Client: The target is a DUF192 domain-containing protein from Pelistega ratti, possibly just one domain of it.

Target sequence: MAKTSSIPEAPPHTITLHFPKQILTAEIVNNSTSRAKGLMFRQKLEKNTGMLFVFPDSQRRCFWMKNTFIPLSIAYIDHHHQIIDILDLHPLDETAICSSQPAMFALEVNQGWFDQHHIRVGDTINIPLLSAY

Starting antibody Fv: VH: QVQLQQSGPELVRPGASVKISCKASGYDFSFLIFNWVKQRPGQGLEWIGWIFAKDGRKKYNEKFKGKATLTVDKSSSTAFMQLSSLTSEDSAVYFCATEEDEDEEYWGQGTTVTVSS VL: DIVMTQAAFSNPVTLGTSASISCRSSKSLLDPYGDDALYWYLQRPGQSPQLLIYRSSNRASGVPDRFSGSGSGTDFALRISRVEAEDVGVYYCGQDEYGRITFGTGTKLELK

A model of the two together, with the target as the first chain:
């Protein structure tokens, strides 16, 4: 038995992101521990799902694919909810891939998902209010 | 839960090669990354490299390039490390380790290699 | 190259008291996500290493809550409250921020 905690883990928080012709269900990671783990060790990412990284401030962000098996694309998103970069991330590549400008959010999806749904740099994402408390 | 079983002790001559095995069970072998670690008697831990079981992608500590060769065999669910051109500096315990998740790391029992005339 | 520095010995401790083990990195260990890529391991006599703490302050599965990690950047500590006989061994810090894993030299914890 790998776990010894007597307290059950809470399920991850998710959010529905509405794009013009597609819905994406994204897990929210909003603290340093959950952001650092990200999608590590996951064997797959279900169709039309992703992970939304929420940062406490707007700074240049860097991601890597350490321990990450799933081919991904990442969108870096500024505090105005505008996509500033879309980049491909390759499994197990520990090269840091950084935003070109300060980012408040990052959205990881299966590689190619943004292109498939015609989502481009400059587009605005409708990200619902995420402050709880 | 992953269990790792390493091959037994090796007594080898200088200049020879040795191949250590690390058999995994209890998890999908294809999604395991195997790290290899050296520990000389009475000394600390030294990382050798890792290999991803799915496709054999690997990375070496520069110090061990040319000394260690990492491979996997999916059919036997086994990772291997070969050490070549053995010298007394290669006498050590060698560990394999892998993870199911970042908080669930598992180590083999270690394989002692003794290089002796 | 990155160097991880530990003292070779902690002061001997009495059962039930606390101990602290320090680790210093020659470079910052902050990962791309703002968390520290610093790990703590225990190797008990005759045994394989065991992960205790990942990313500076998170306990690995099955590790008692008397183990806690702290620190950021270049200076880190492992604290053991209420030391037990099974805690005897060598404690290693480790880093994996810079594309390779580097272990500290190890700190031996001894009972008085």
């Amino acid at each position: 038995m790998a776990k010894t905690s007597s307290i059950p883990e809470a399920p991850p928080h998710t959010i529905t992101l509405h794009f013009p012709k597609q819905i994406l269900t994204a897990e929210i990671v909003n603290n340093s521990t959950s952001r650092a783990k990200g999608l590590m060790f996951r064997q797959k990412l279900e169709k039309n799902t992703g992970m939304l990284f929420v940062f406490p401030d707007s700074q240049r962000r860097c991601f890597w694919m350490k321990n990450t098996f799933i081919p991904l694309s990442i969108a870096y998103i500024d505090h105005h909810h505008q996509i500033i970069d879309i980049l491909d991330l390759h499994p197990l590549d520990e090269t840091a891939i950084c935003s070109s400008q300060p980012a408040m959010f990052a959205l990881e999806v299966n590689q190619g998902w943004f292109d498939q749904h015609h989502i481009r740099v400059g587009d605005t994402i409708n990200i619902p209010l995420l402050s709880a408390y | 839960q992953v269990q790792l079983q390493q091959s037994g002790p090796e007594l080898v001559r200088p200049g020879a090669s040795v191949k250590i095995s690390c058999k995994a069970s209890g998890y999908d072998f294809s999604f395991l990354i195997f790290n290899w670690v050296k520990q000389r008697p009475g000394q600390g831990l030294e990382w050798i490299g890792w290999i991803f079981a799915k496709d054999g992608r690997k990375k070496y500590n520069e110090k061990f390039k040319g000394k260690a060769t990492l491979t996997v065999d999916k059919s036997s669910s086994t990772a291997f490390m070969q050490l070549s051109s053995l010298t007394s500096e290669d006498s050590a315990v060698y560990f394999c380790a892998t993870e199911e998740d970042e908080d669930e790391e598992y180590w083999g029992q270690g394989t002692t290699v003794t290089v002796s005339s | 190259d990155i160097v991880m520095t530990q003292a070779a010995f902690s002061n001997p401790v009495t059962l039930g008291t606390s101990a602290s083990i320090s680790c210093r990195s020659s470079k910052s260990l902050l990962d791309p996500y703002g968390d520290d890529a610093l790990y703590w391991y225990l190797q008990r006599p005759g045994q394989s290493p065991q992960l205790l703490i990942y990313r500076s302050s998170n306990r690995a599965s099955g590790v008692p809550d008397r183990f806690s990690g702290s620190g950021s950047g270049t200076d880190f500590a492992l604290r053991i409250s209420r030391v037990e006989a099974e805690d005897v061994g060598v404690y290693y810090c480790g880093q994996d921020e810079y594309g390779r894993i580097t272990f500290g030299t190890g700190t031996k914890l001894e009972l008085k």

Where does the antibody sit?

Consultant: It covers a helix bearing Ala36 and Lys37, and loops bearing Phe41, Trp64, Lys66, Phe69 and Leu92. Antibody residues carry H: or L: for heavy or light chain, target residues have no prefix, and numbering is sequential along each chain. All structures and outcomes here are computed predictions, plausible but untested.

Client: What does H:F31V do? H:Phe31, in CDR-H1, rests against Gln43 and Phe69.

Consultant: This design is expected to be a much weaker binder than the start, and has no reliable pose. Valine probably cannot replace the broad ring against Phe69.

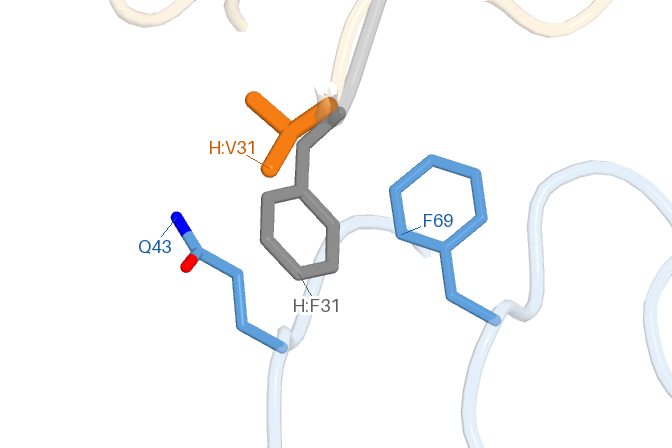
H:F31V beside Gln43 and Phe69, with the old side chain gray, the new one orange and target residues blue. Only one of the repeated predictions is pictured each time, with dashes for its possible hydrogen bonds; some don't hold up in repeat predictions, and the text doesn't count them.

Client: And L:S61F? That CDR-L2 serine has no lasting contact with the target.

Consultant: Predicted binding is about the same. The phenylalanine finds no partner either, so the start remains the running best.

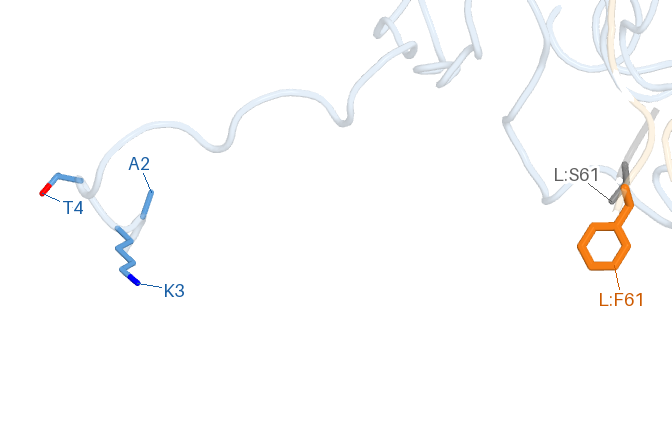
L:S61F with target residues Ala2, Lys3 and Thr4.

Client: L:Tyr33, in CDR-L1, touches Arg35, Ala36, Phe63 and Trp64, and hydrogen-bonds to the Trp64 backbone. What about L:Y33K?

Consultant: That is expected to be a stronger binder, and becomes the running best. Lysine still lies against Phe63 and Trp64, but hydrogen-bonds to the backbone of Arg35 and Ala36. Its amine probably suits the helix's carbonyl oxygens, while its carbon chain suits the rings. L:Pro32 also reaches Ala96, and L:Tyr39 hydrogen-bonds to Lys66.

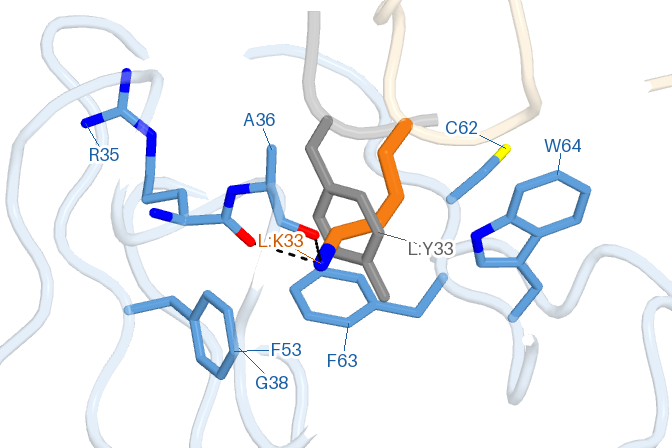
L:Y33K among Arg35, Ala36, Phe63 and Trp64.

Client: How about L:Y98Q, at a CDR-L3 tyrosine with no consistent contact?

Consultant: It is expected to bind about as well as the running best, and is not kept. L:Gln98 and L:Gly99 form backbone hydrogen bonds to Glu94, which apparently add little.

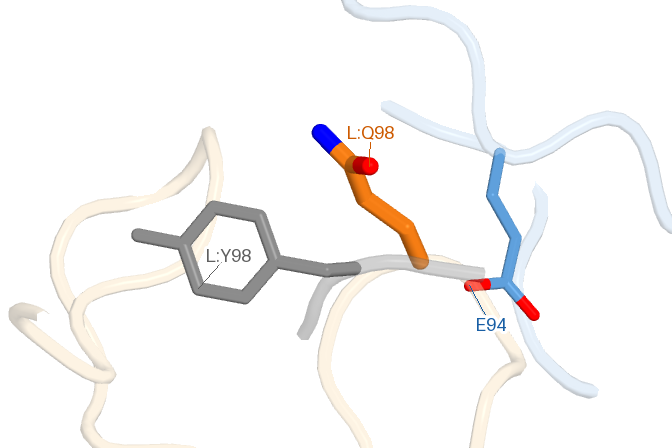
L:Y98Q near Glu94.

Client: H:Asp101, in CDR-H3, forms a salt bridge with Lys37. What happens with H:D101E?

Consultant: A weaker binder is expected. The bridge survives, but neighboring H:Glu102 loses contact with Lys37. The extra length may unsettle the loop.

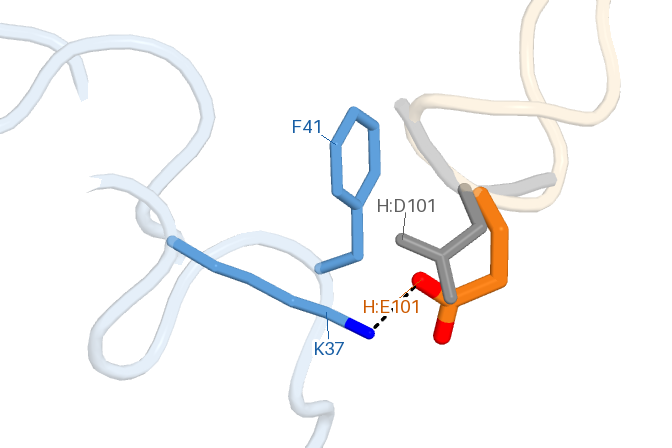
H:D101E with Lys37 and Phe41.

Client: And H:D55L? This CDR-H2 aspartate makes no regular contact.

Consultant: Predicted strength hardly moves, so aspartate stays. Leucine grazes Pro91, while H:Arg57 loses its hydrogen bond to that residue's backbone.

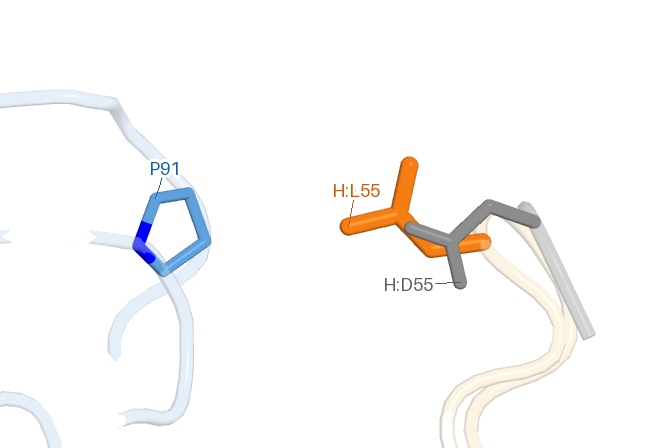
H:D55L near Pro91.

Client: What of H:E99S + H:D101E? H:Glu99 leans on Phe41, and H:Asp101 pairs with Lys37.

Consultant: The pair is expected to give a weaker binder. The salt bridge persists, but the short serine only brushes Phe41. Since H:D101E is unfavorable alone, the serine's share is unclear.

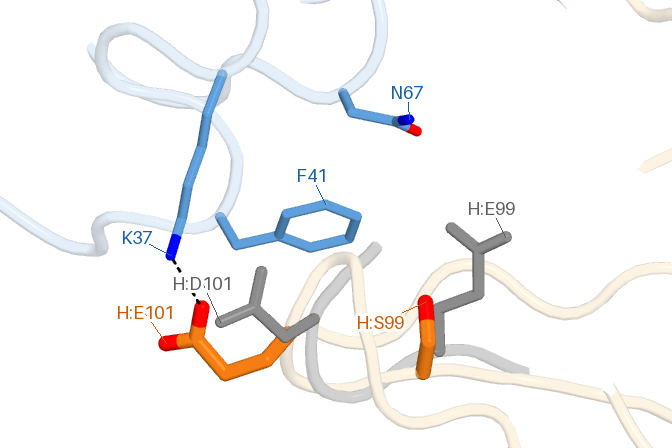
H:E99S + H:D101E with Lys37, Phe41 and Asn67.

Client: H:Phe34, in CDR-H1, has no stable target contact. Does H:F34M matter?

Consultant: Yes, this is expected to be a weaker binder. Methionine makes no contact either, yet the hydrogen bond from L:Tyr39 to Lys66 disappears. The ring may support the antibody's shape from within, though the contacts cannot establish that.

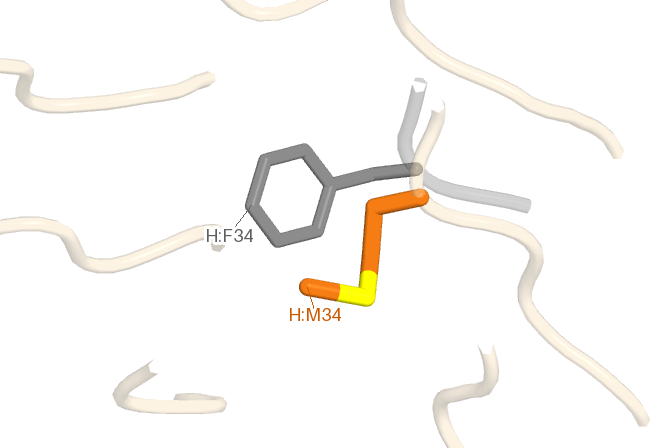
H:F34M, with no target residue close enough to draw.

Client: And H:F34M + H:D101E, replacing both that ring and the partner of Lys37?

Consultant: Here a much weaker binder is expected. The salt bridge holds and L:Asp96 gains a backbone hydrogen bond to Lys66. However, H:Glu102 leaves Lys37, L:Lys33 leaves Trp64, and L:Tyr39 loses its bond to Lys66. The separate penalties seem to accumulate.

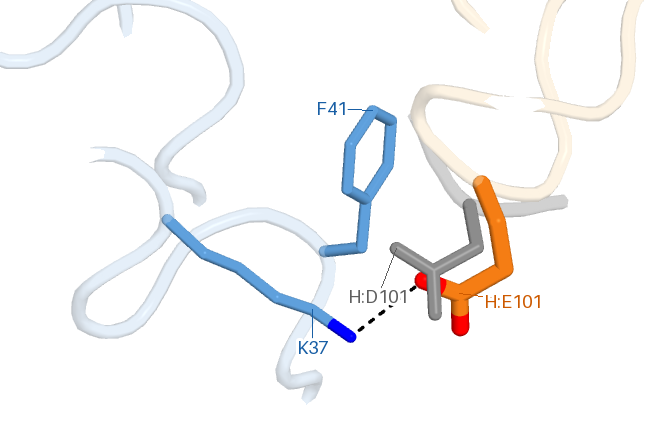
The H:D101E mutation of this pair, with Lys37 and Phe41.

Client: What about H:E100T + L:A37Q? H:Glu100 skims Phe41, and L:Ala37, in CDR-L1, has no firm contact.

Consultant: This design is expected to be a stronger binder and takes over as the running best, with both mutations added to L:Y33K. Threonine still only skims Phe41, while glutamine reaches Trp64 and Lys66. H:Glu102 picks up Met40, and L:Asp96 adds a backbone hydrogen bond to Lys66. The longer glutamine plausibly fills a gap, but neither mutation appears alone, so credit cannot be assigned.

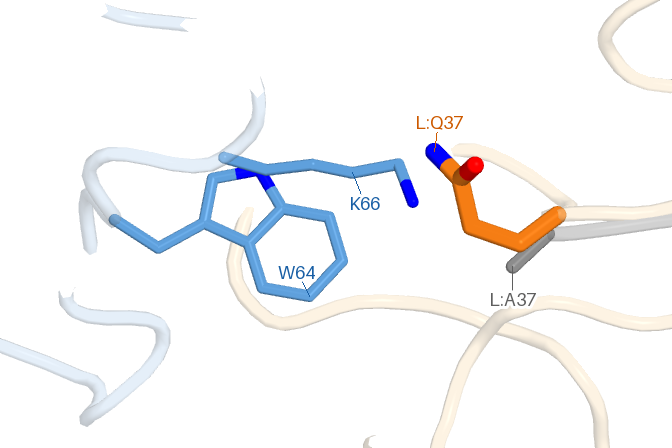
The L:A37Q mutation of this pair, with Trp64 and Lys66.

Client: And H:S30N, at a CDR-H1 serine that doesn't engage the target?

Consultant: No real change in binding is predicted. Asparagine also stays clear, and is not carried forward.

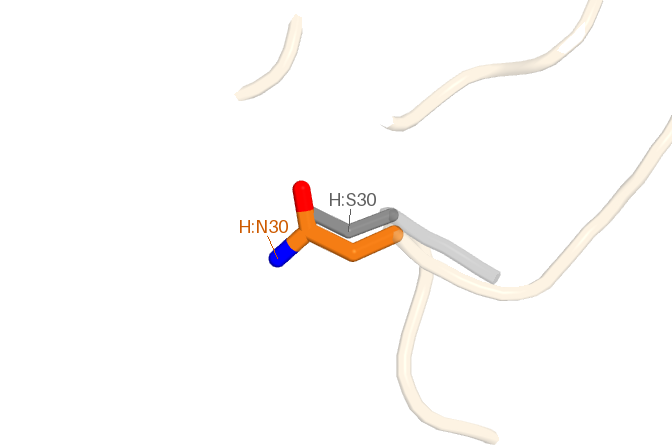
H:S30N, with no target residue near enough to show.

Client: How does H:E99S + H:E102D fare? Both glutamates touch Phe41, and H:Glu102 also meets Lys37 and Met40.

Consultant: It is expected to be a far weaker binder. The pose shifts: serine lands by Met1 and Lys3, aspartate holds no contact, and L:Lys33 loses Trp64 and its bond to Ala36. The shorter side chains probably cannot span the Phe41 patch, though their individual effects are unresolved.

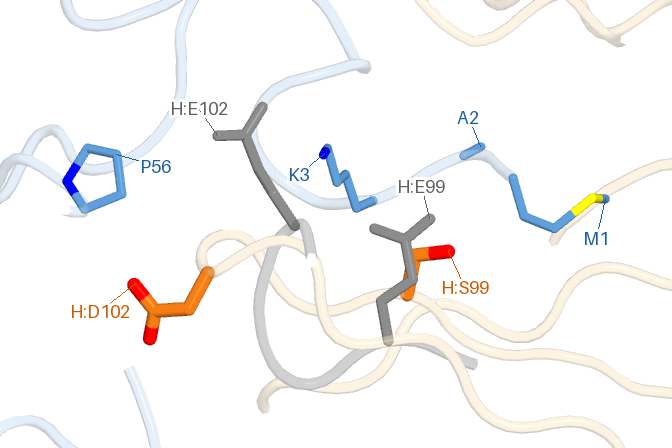
H:E99S + H:E102D with Met1, Ala2, Lys3 and Pro56, the old binder laid onto the new pose.

Client: In the running best, L:Glu97 of CDR-L3 just grazes Trp64. What does L:E97L do?

Consultant: A stronger binder is expected, making this the running best. Leucine settles against Trp64, and L:Tyr98 and L:Gly99 form backbone hydrogen bonds to Glu94. Similar bonds bring no gain with L:Y98Q, so the likelier cause is a nonpolar side chain replacing a charge beside the indole ring.

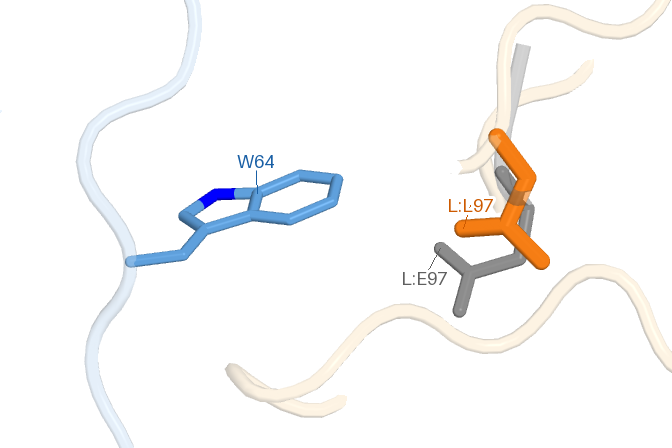
L:E97L beside Trp64.

Client: L:Asp31, in CDR-L1, also lies against Trp64. What about L:D31Y?

Consultant: That is expected to be a much weaker binder. Tyrosine touches Trp64 and hydrogen-bonds to its backbone, and L:Gln37 gains a bond to Lys66. But L:Pro32 and L:Lys33 both lose Trp64, and L:Pro32 loses Ala96. The bulky ring seems to displace its neighbors.

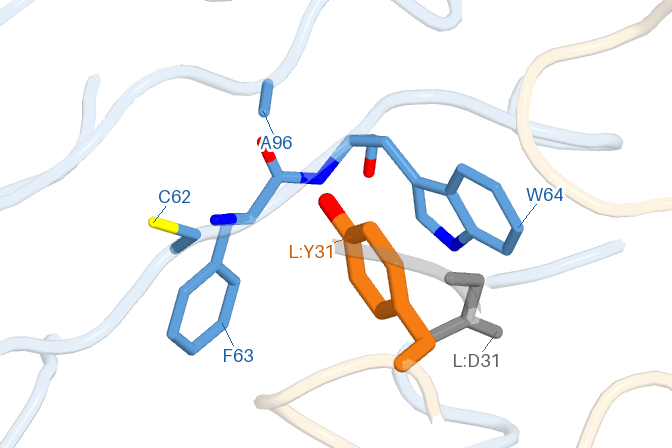
L:D31Y with Cys62, Phe63, Trp64 and Ala96.

Client: And H:F31Y, at the phenylalanine touching Gln43 and Phe69?

Consultant: Expected binding is essentially level, so phenylalanine stays. Tyrosine keeps the same contacts. Together with the valine result, this suggests that the ring matters and an added hydroxyl is tolerated.

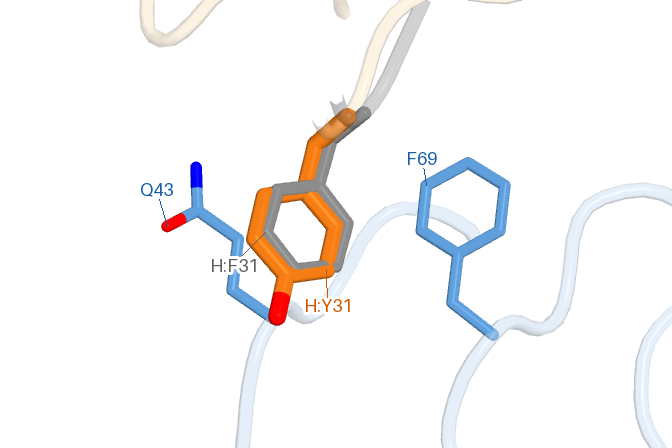
H:F31Y with Gln43 and Phe69.

Client: What happens with H:D101S, at the aspartate paired with Lys37?

Consultant: It is expected to bind about equally well, and the running best stands. Serine gives up the salt bridge and only brushes Phe41, so the charge pair appears dispensable.

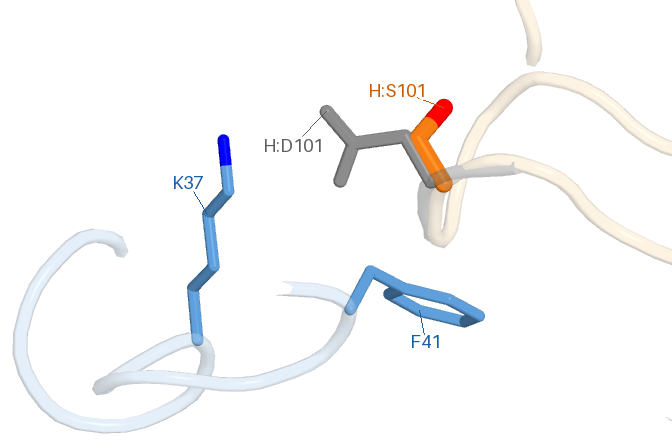
H:D101S with Lys37 and Phe41.

Client: And H:D101W, replacing that same partner of Lys37?

Consultant: This one is expected to be a weaker binder. Tryptophan contacts Lys3 and Lys37, but H:Glu102 loses Met40. Size seems to count more than charge here: aspartate and serine fit, whereas glutamate and tryptophan both disturb H:Glu102.

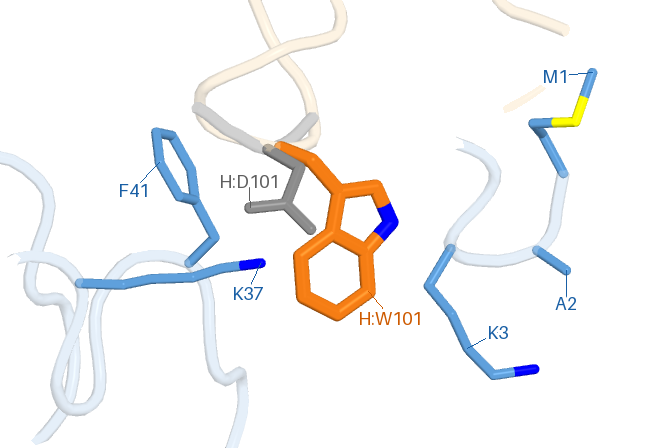
H:D101W with Lys3, Lys37 and Phe41.

Client: Which design comes out best overall?

Consultant: The one carrying L:Y33K + H:E100T + L:A37Q + L:E97L. It is expected to be a much stronger binder than the start, and its interface is predicted with confidence.

Final sequence: VH: QVQLQQSGPELVRPGASVKISCKASGYDFSFLIFNWVKQRPGQGLEWIGWIFAKDGRKKYNEKFKGKATLTVDKSSSTAFMQLSSLTSEDSAVYFCATETDEDEEYWGQGTTVTVSS VL: DIVMTQAAFSNPVTLGTSASISCRSSKSLLDPKGDDQLYWYLQRPGQSPQLLIYRSSNRASGVPDRFSGSGSGTDFALRISRVEAEDVGVYYCGQDLYGRITFGTGTKLELK

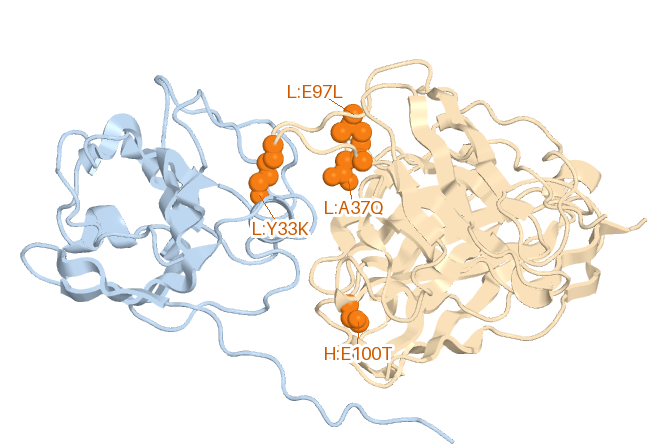
The whole final complex, target pale blue and binder pale orange, with side chains that differ from the start as orange spheres.

Client: So what does this target want from a binder?

Consultant: The predictions favor a close-fitting light-chain rim around Trp64: compact L:Asp31 and L:Pro32, nonpolar L:Leu97, and L:Lys33 reaching the helix backbone. They also favor L:Gln37 in combination with H:Thr100. L:Asp96 keeps a salt bridge with Lys66, though no mutation probes it.

On the heavy chain, they favor an aromatic ring at position 31 against Phe69, alongside the unchanged H:Ile33 and H:Phe52, which also cover Leu92. Position 101 suits a short side chain, and the glutamates at 99 and 102 look worth keeping for their reach to Lys37, Met40 and Phe41.

They disfavor shrinking H:Phe31 to valine, replacing H:Phe34 with methionine, shortening both of those glutamates, and adding bulk at H:Asp101 or L:Asp31, where a larger residue appears to cost its neighbors their contacts.